User: The target is the quinol monooxygenase YgiN from Nannocystis: MEDRSVHVVTTLSTRPQAPEAFAGAMRELVQAGRGLPGNRRFEAYQGTSDPREFVVIEVWDSDEAADAHLSADHTEQTFAAIGPLLAVPSAIVRHVRVA
The starting design is a 93-residue minibinder: NELSEEEKKNLTEEEKEKIFAKVYEKYALLSKKIVEEHPEKKAKILFEELMKEAYKELKKYLTDDDAEYYFNFAYNILKRILNVRLRIKRRKQ

Predicted structure:
């Protein structure tokens, strides 16, 4: 079905000393994710007013593609590396487009 | 084996991150094996028991506050991955 696409918007806040390391990790995650089957979009953005604030935007063809990304070894390694850099745990929530 | 309370309080942020990384790597591997070796209902039960052990292990090296902080990160990550792995397994039937 054409409406099976999965949209993920994740907001993250880093600890004060961590934005550069976090941005580096995001570049690697984005590059790897864009190489996966079913990825339509994968981007990470840093706040201009507060450089500790980030938004990650992902679009996948299906839940199966998003699942394959989340269970990949490189993704797990990235999550372990960035976890200590965050001020609070993040949630990864899937959405469908409404507009 | 475990640190005194004074030693825990004197850890640098880099040292805490290294402790977290070691504990996380061990428990991530064990969590993966649980899904590989057990049906879903048992895997969920064993995972929660495994997480209790992960928390106890963090407390050997970190203050109670730091252990809770890092445990919350580990639990959220590993639970998310567990649920994804179980969903993938269901699809392969």
């Amino acid at each position: 079905m054409e409406d099976r696409s999965v949209h993920v918007v994740t907001t993250l806040s880093t600890r004060p000393q961590a934005p550069e390391a976090f941005a580096g990790a995001m570049r690697e995650l984005v590059q790897a994710g864009r190489g996966l089957p079913g990825n339509r979009r994968f981007e990470a953005y840093q706040g201009t007013s507060d450089p500790r604030e980030f938004v990650v935007i992902e679009v996948w063809d299906s839940d199966e593609a998003a699942d394959a990304h989340l269970s990949a070894d490189h993704t797990e390694q990235t999550f372990a590396a960035i976890g200590p850099l965050l001020a609070v745990p993040s949630a990864i929530v899937r959405h469908v487009r409404v507009a | 084996n475990e640190l005194s309370e004074e030693e825990k309080k004197n850890l640098t942020e880099e040292e805490k991150e290294k402790i977290f990384a070691k504990v996380y790597e061990k428990y991530a591997l064990l969590s993966k094996k649980i899904v590989e070796e057990h049906p879903e209902k048992k895997a969920k039960i064993l995972f929660e028991e495994l997480m209790k052990e992960a928390y106890k292990e963090l407390k050997k090296y970190l203050t109670d506050d730091d252990a809770e902080y890092y445990f919350n990160f580990a639990y959220n990550i590993l639970k998310r991955i567990l649920n994804v792995r179980l969903r993938i397994k269901r699809r392969k039937q």
Where do they meet?

Model: The binder's helices 2 and 4 lie against a mostly helical site. There the target offers nonpolar surface around Leu70, Phe79, Ala80, Gly83, Pro84 and Ile92, along with acidic Glu64, Asp67, Asp73 and Glu76. All structures here are computer models, and binding effects are predicted from them rather than measured.

User: Each round tests a swap in the incumbent, the best binder so far. Should I expect phenylalanine 73 to arginine to boost binding?

Model: No, expect a large decline. Phe73, on helix 4, rests against the target's Gly83, Leu86, Val88 and Pro89. With arginine, the binder cannot be placed reliably, perhaps because this nonpolar patch has nothing to offset a buried charge.

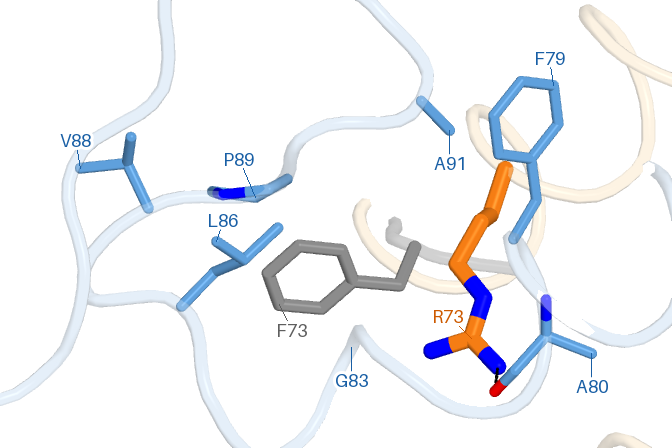
Phenylalanine 73 (gray) to arginine (orange), with target residues in blue, including Gly83, Leu86, Val88 and Pro89. The close-ups each come from a single predicted structure, whose polar contacts are dashed; the text counts only contacts that most of the models share.

User: Does phenylalanine 73 to isoleucine cost us any binding?

Model: No, it gains predicted binding and becomes the incumbent. Ile73 touches the same four target residues, while the binder's Phe20, Tyr24 and Tyr70 newly reach the target's Gly83, Phe79 and Arg15, respectively. A smaller side chain may let the helices settle closer.

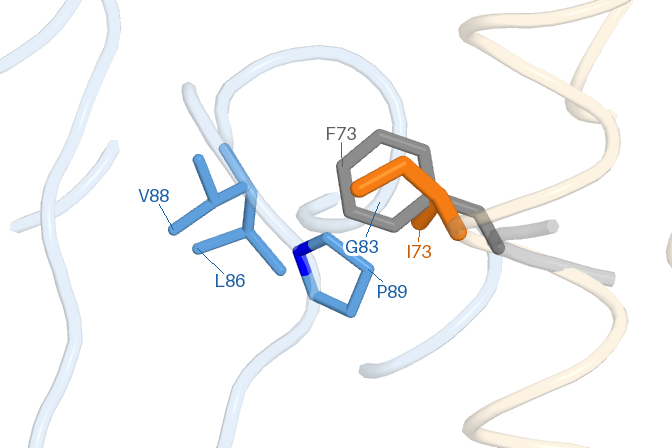
Phenylalanine 73 to isoleucine, beside the target's Gly83, Leu86, Val88 and Pro89.

User: Report the expected outcome of arginine 87 to asparagine.

Model: Binding is likely impaired relative to the incumbent. Arg87, on helix 4, forms a salt bridge with the target's Asp67, which the short, neutral asparagine only grazes. That bridge seems to outweigh any repulsion from the target's nearby Arg94.

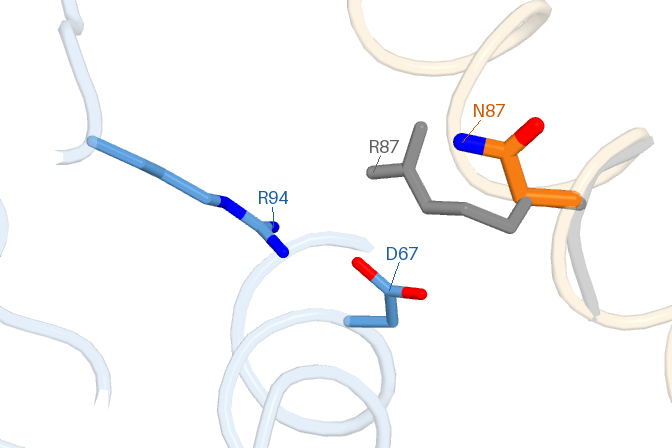
Arginine 87 to asparagine, with the target's Asp67 and Arg94.

User: Should I expect a boost from arginine 91 to tyrosine?

Model: No, expect a decline. Arg91, near the end of helix 4, pairs with both Glu64 and Asp67 of the target. Tyrosine touches both and hydrogen-bonds to Asp67, but that apparently cannot replace two salt bridges. Some contacts elsewhere disappear too.

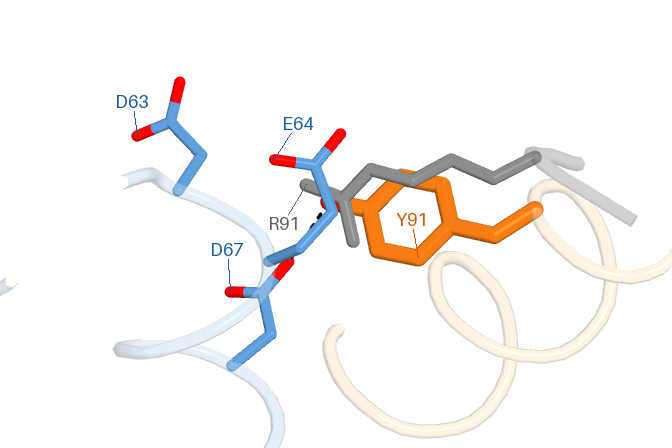
Arginine 91 to tyrosine, near the target's Asp63, Glu64 and Asp67.

User: Does tyrosine 24 to leucine cost us anything?

Model: Yes, the predicted loss is large. Tyr24, on helix 2, lies against the target's Phe79 and Ala80, and leucine leaves the binder's placement uncertain. The ring may supply reach and surface that leucine lacks.

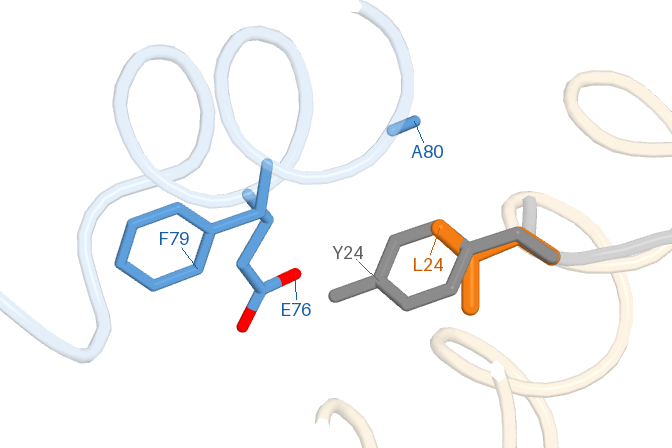
Tyrosine 24 to leucine, with the target's Glu76, Phe79 and Ala80.

User: How should arginine 80 to phenylalanine compare with the incumbent?

Model: Binding is likely improved, and the swap is kept. Arg80, on helix 4, touches the target's Ile92 and hydrogen-bonds to its Ser90 backbone. Phenylalanine gives up that bond but spans the target's Leu70 and Ile92. This hydrophobic packing seems to outweigh other losses, including the salt bridge from binder Lys32 to target Asp73.

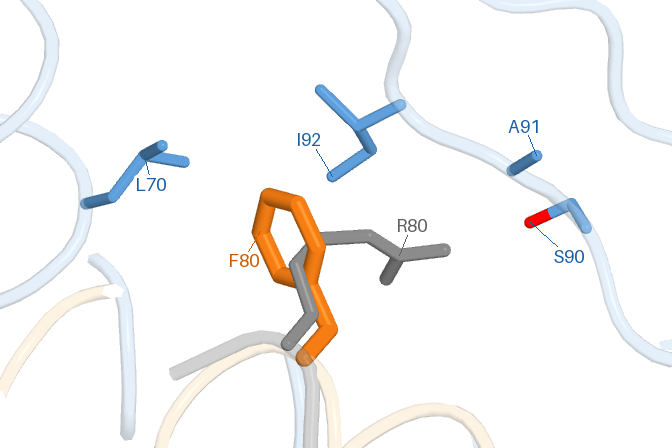
Arginine 80 to phenylalanine, beside the target's Leu70, Ser90 and Ile92.

User: Should I expect glutamate 13 to glutamine to boost binding?

Model: No, expect no real change, so the incumbent stays. Glu13, on helix 2, forms a salt bridge with the target's Arg15, which glutamine merely brushes. The pair seems to contribute little, as is common when water competes for both charges.

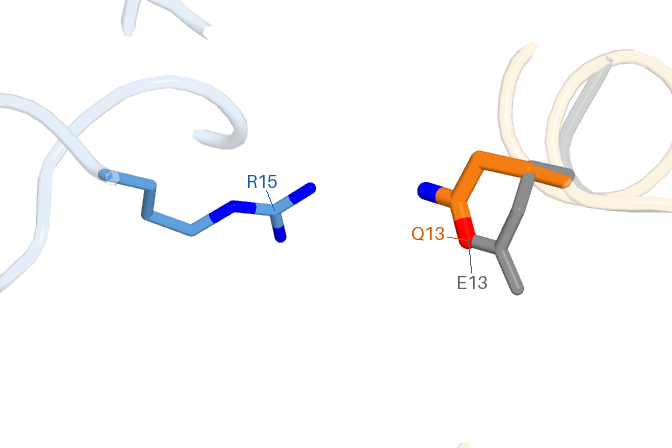
Glutamate 13 to glutamine near the target's Arg15, with the old binder overlaid on the new pose.

User: Is there a cost to changing isoleucine 73 to threonine?

Model: No, predicted binding holds, though the incumbent keeps Ile73. Threonine still meets the target's Gly83 and Pro89 but lets go of Val88. The binder's Tyr69 picks up that residue, possibly compensating, while other contacts come and go. A compact, uncharged side chain appears sufficient here.

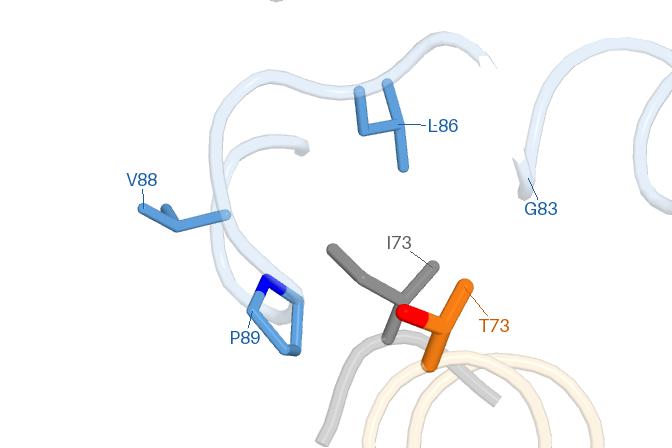
Isoleucine 73 to threonine, with the target's Gly83, Leu86, Val88 and Pro89.

User: Report the expected outcome of isoleucine 88 to serine.

Model: Binding is likely much impaired. Ile88, on helix 4, leans on the target's Asp67, whereas serine finds no lasting contact. Even a charged residue offers surface to pack against, and isoleucine may also shield the neighbouring salt bridges from water.

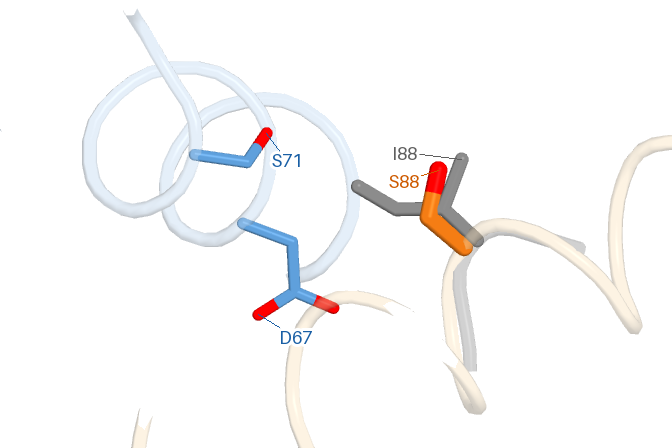
Isoleucine 88 to serine, near the target's Asp67 and Ser71.

User: Should asparagine 76 to leucine boost binding?

Model: No, expect a decline. The binder's Asn76, on helix 4, touches the target's Pro89 and hydrogen-bonds to its Ser90 backbone. Leucine's side chain cannot form that bond and holds no steady contact, so its added hydrophobicity seems to go unused.

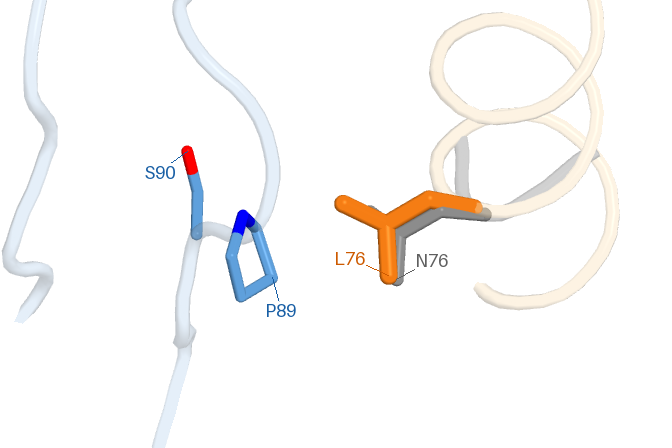
Asparagine 76 to leucine, beside the target's Pro89 and Ser90.

User: Does valine 84 to leucine cost us anything?

Model: Yes, a great deal of predicted binding is lost. Val84, on helix 4, fits against the target's Asp67 and Leu70. Leucine keeps both and adds Ser71, so its own contacts do not explain the drop. Crowding is possible, since binder Arg87 loses its packing against target Asp67.

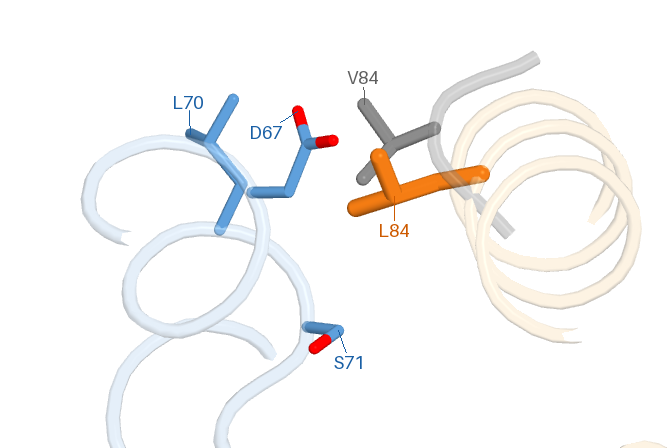
Valine 84 to leucine, with the target's Asp67, Leu70 and Ser71.

User: What is the expected outcome of alanine 21 to leucine?

Model: Binding is likely improved, making this the incumbent. Ala21, on helix 2, has no consistent partner, but leucine reaches the target's Ala80, plausibly filling a gap. The binder's Tyr24 also gains a hydrogen bond to target Glu76, and binder Lys32 pairs again with target Asp73, although helix 4 sheds some contacts.

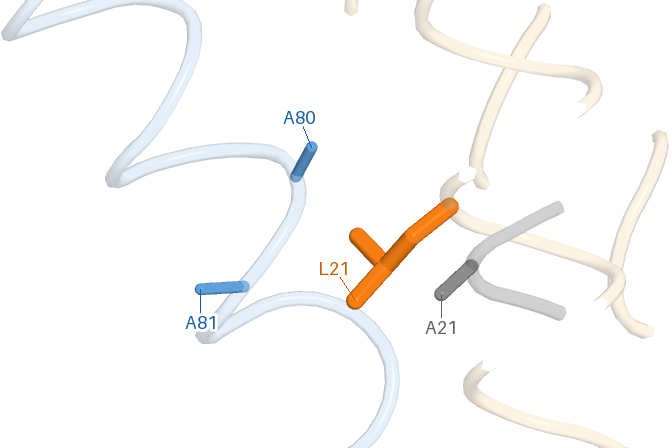
Alanine 21 to leucine, near the target's Ala80 and Ala81.

User: Should I expect phenylalanine 20 to tyrosine to boost binding?

Model: Yes, a boost is likely, and the swap carries forward. Phe20, on helix 2, rests on the target's Pro84. Tyrosine preserves that contact, adds the target's Ala80 and hydrogen-bonds to its backbone. The hydroxyl probably anchors a ring that already suits the proline.

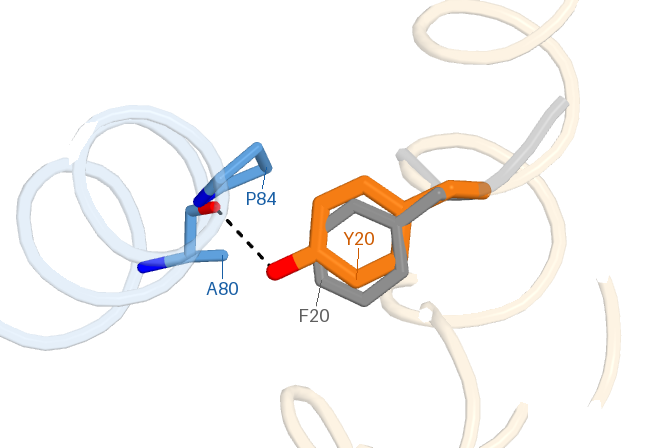
Phenylalanine 20 to tyrosine, beside the target's Ala80 and Pro84.

User: Does phenylalanine 80 to tyrosine cost any binding?

Model: No cost is predicted, but no gain either, so Phe80 stays. Both rings cover the target's Leu70 and Ile92, though tyrosine loses touch with its Phe79. This hydroxyl finds no hydrogen bond to the target, which may be why it adds nothing.

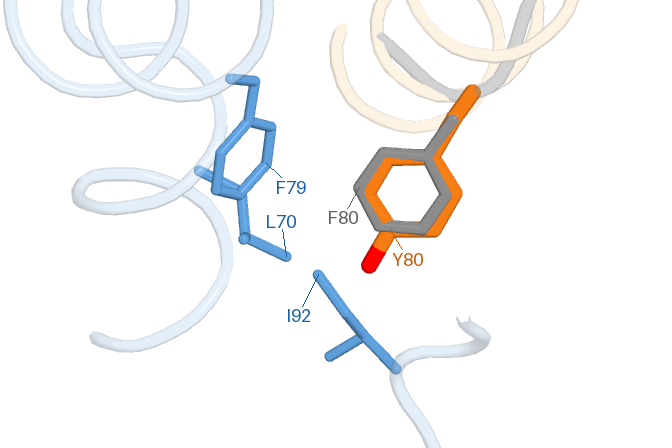
Phenylalanine 80 to tyrosine, with the target's Leu70, Phe79 and Ile92.

User: Report the expected outcome of alanine 28 to serine.

Model: Binding is likely comparable, and the incumbent stands. Ala28, on helix 2, only skims the target's Glu76, while serine hydrogen-bonds to it. However, binder Lys32 loses its salt bridge to target Asp73, and the two effects may cancel.

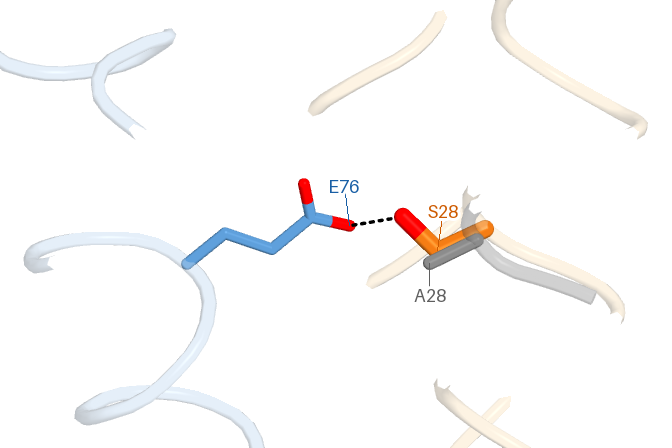
Alanine 28 to serine, near the target's Glu76.

User: Should I expect a boost from arginine 87 to tyrosine?

Model: No, expect a steep decline. Arginine both packs and pairs with the target's Asp67, which tyrosine hardly reaches. The binder shifts, its Val84 leaving target Asp67 and its Tyr24 leaving target Glu76. Together with the asparagine round, this suggests a need for positive charge, with a rigid ring adding disruption.

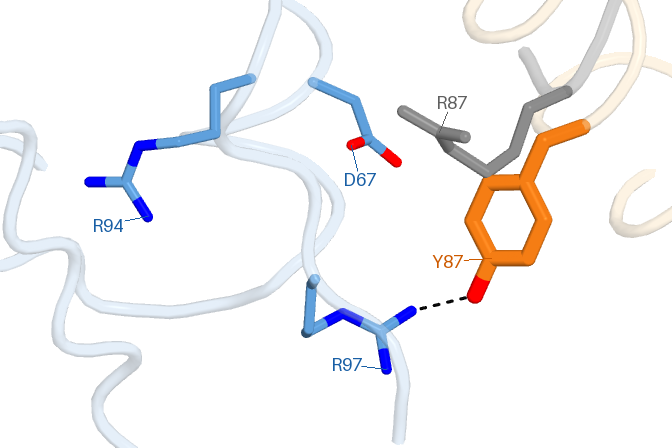
Arginine 87 to tyrosine, with the target's Asp67, Arg94 and Arg97.

User: Does tyrosine 20 to isoleucine cost us anything?

Model: Yes, predicted binding falls. Isoleucine keeps the target's Pro84 but loses both the packing and the backbone hydrogen bond at Ala80. The binder's Tyr24 and Lys32 also lose contacts, and gains elsewhere apparently fall short of compensating. Hydrophobicity alone seems insufficient here.

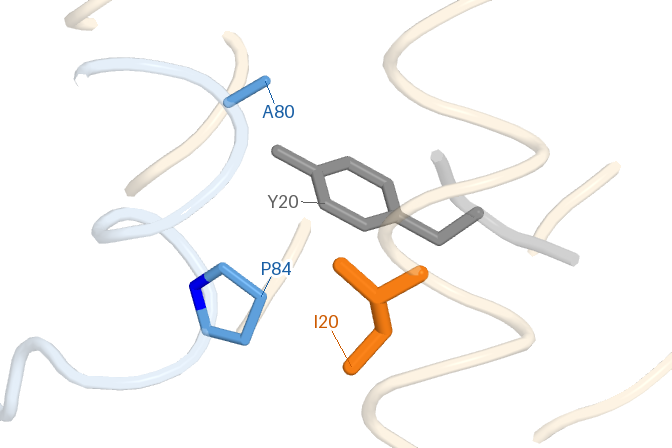
Tyrosine 20 to isoleucine, beside the target's Ala80 and Pro84.

User: How should glutamate 17 to leucine compare with the incumbent?

Model: Binding is likely comparable, so the swap is not kept. Glu17, on helix 2, makes glancing contact with the target's Pro84, and leucine sits more fully against it. That may add little because the binder's Tyr20, Tyr70 and Ile73 already cover this proline.

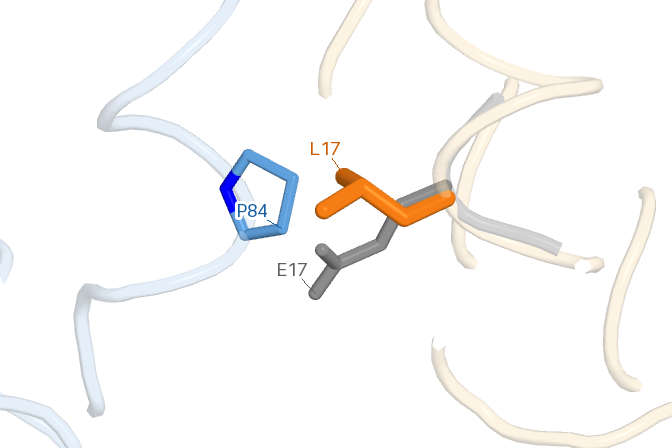
Glutamate 17 to leucine, near the target's Pro84.

User: Should I expect isoleucine 81 to leucine to boost binding?

Model: No, expect about the same, and Ile81 stays. From helix 4 it touches the target's Glu76 and Phe79. Leucine retains only Glu76, which gains a salt bridge from the binder's Lys32, perhaps balancing the lost packing.

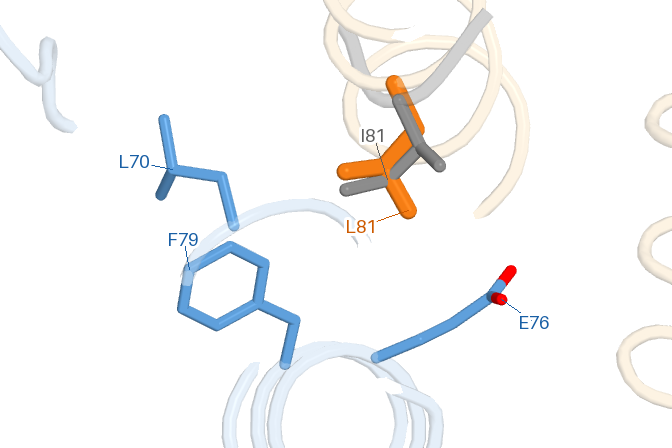
Isoleucine 81 to leucine, with the target's Leu70, Glu76 and Phe79.

User: Which design ranks best overall?

Model: The best is the incumbent from the phenylalanine 20 to tyrosine round: NELSEEEKKNLTEEEKEKIYLKVYEKYALLSKKIVEEHPEKKAKILFEELMKEAYKELKKYLTDDDAEYYFNIAYNILKFILNVRLRIKRRKQ

It combines that swap with alanine 21 to leucine, phenylalanine 73 to isoleucine and arginine 80 to phenylalanine. Its predicted binding is far better than the starting design's, and its interface is modelled with confidence.

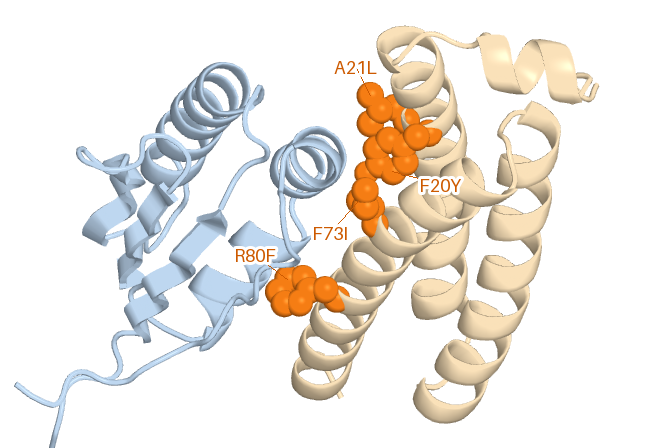
The whole final complex, with the target pale blue, the binder pale orange and side chains that differ from the start as orange spheres.

User: What does this target want from a binder?

Model: The predictions favor well-fitted nonpolar packing, with positive charge facing the target's acids. On binder helix 2, they favor Tyr20 for its ring and its bond to the target's Ala80 backbone, Leu21 for its reach, and Tyr24 against the target's Glu76 and Ala80.

On helix 4, they favor a compact, uncharged residue at 73, either isoleucine or threonine, and an aromatic ring at 80 over the target's Leu70 and Ile92. Binder position 76 prefers asparagine to leucine. Around the target's Asp67, they favor the binder's Val84 and Ile88 for packing, and Arg87 and Arg91 for salt bridges. Binder positions 13, 17, 28 and 81 each tolerate the one alternative tried.

The predictions argue most strongly against arginine at 73, leucine at 24 or 84, serine at 88 and tyrosine at 87. They also disfavor giving up the ring at 20 or the positive charge at either 87 or 91.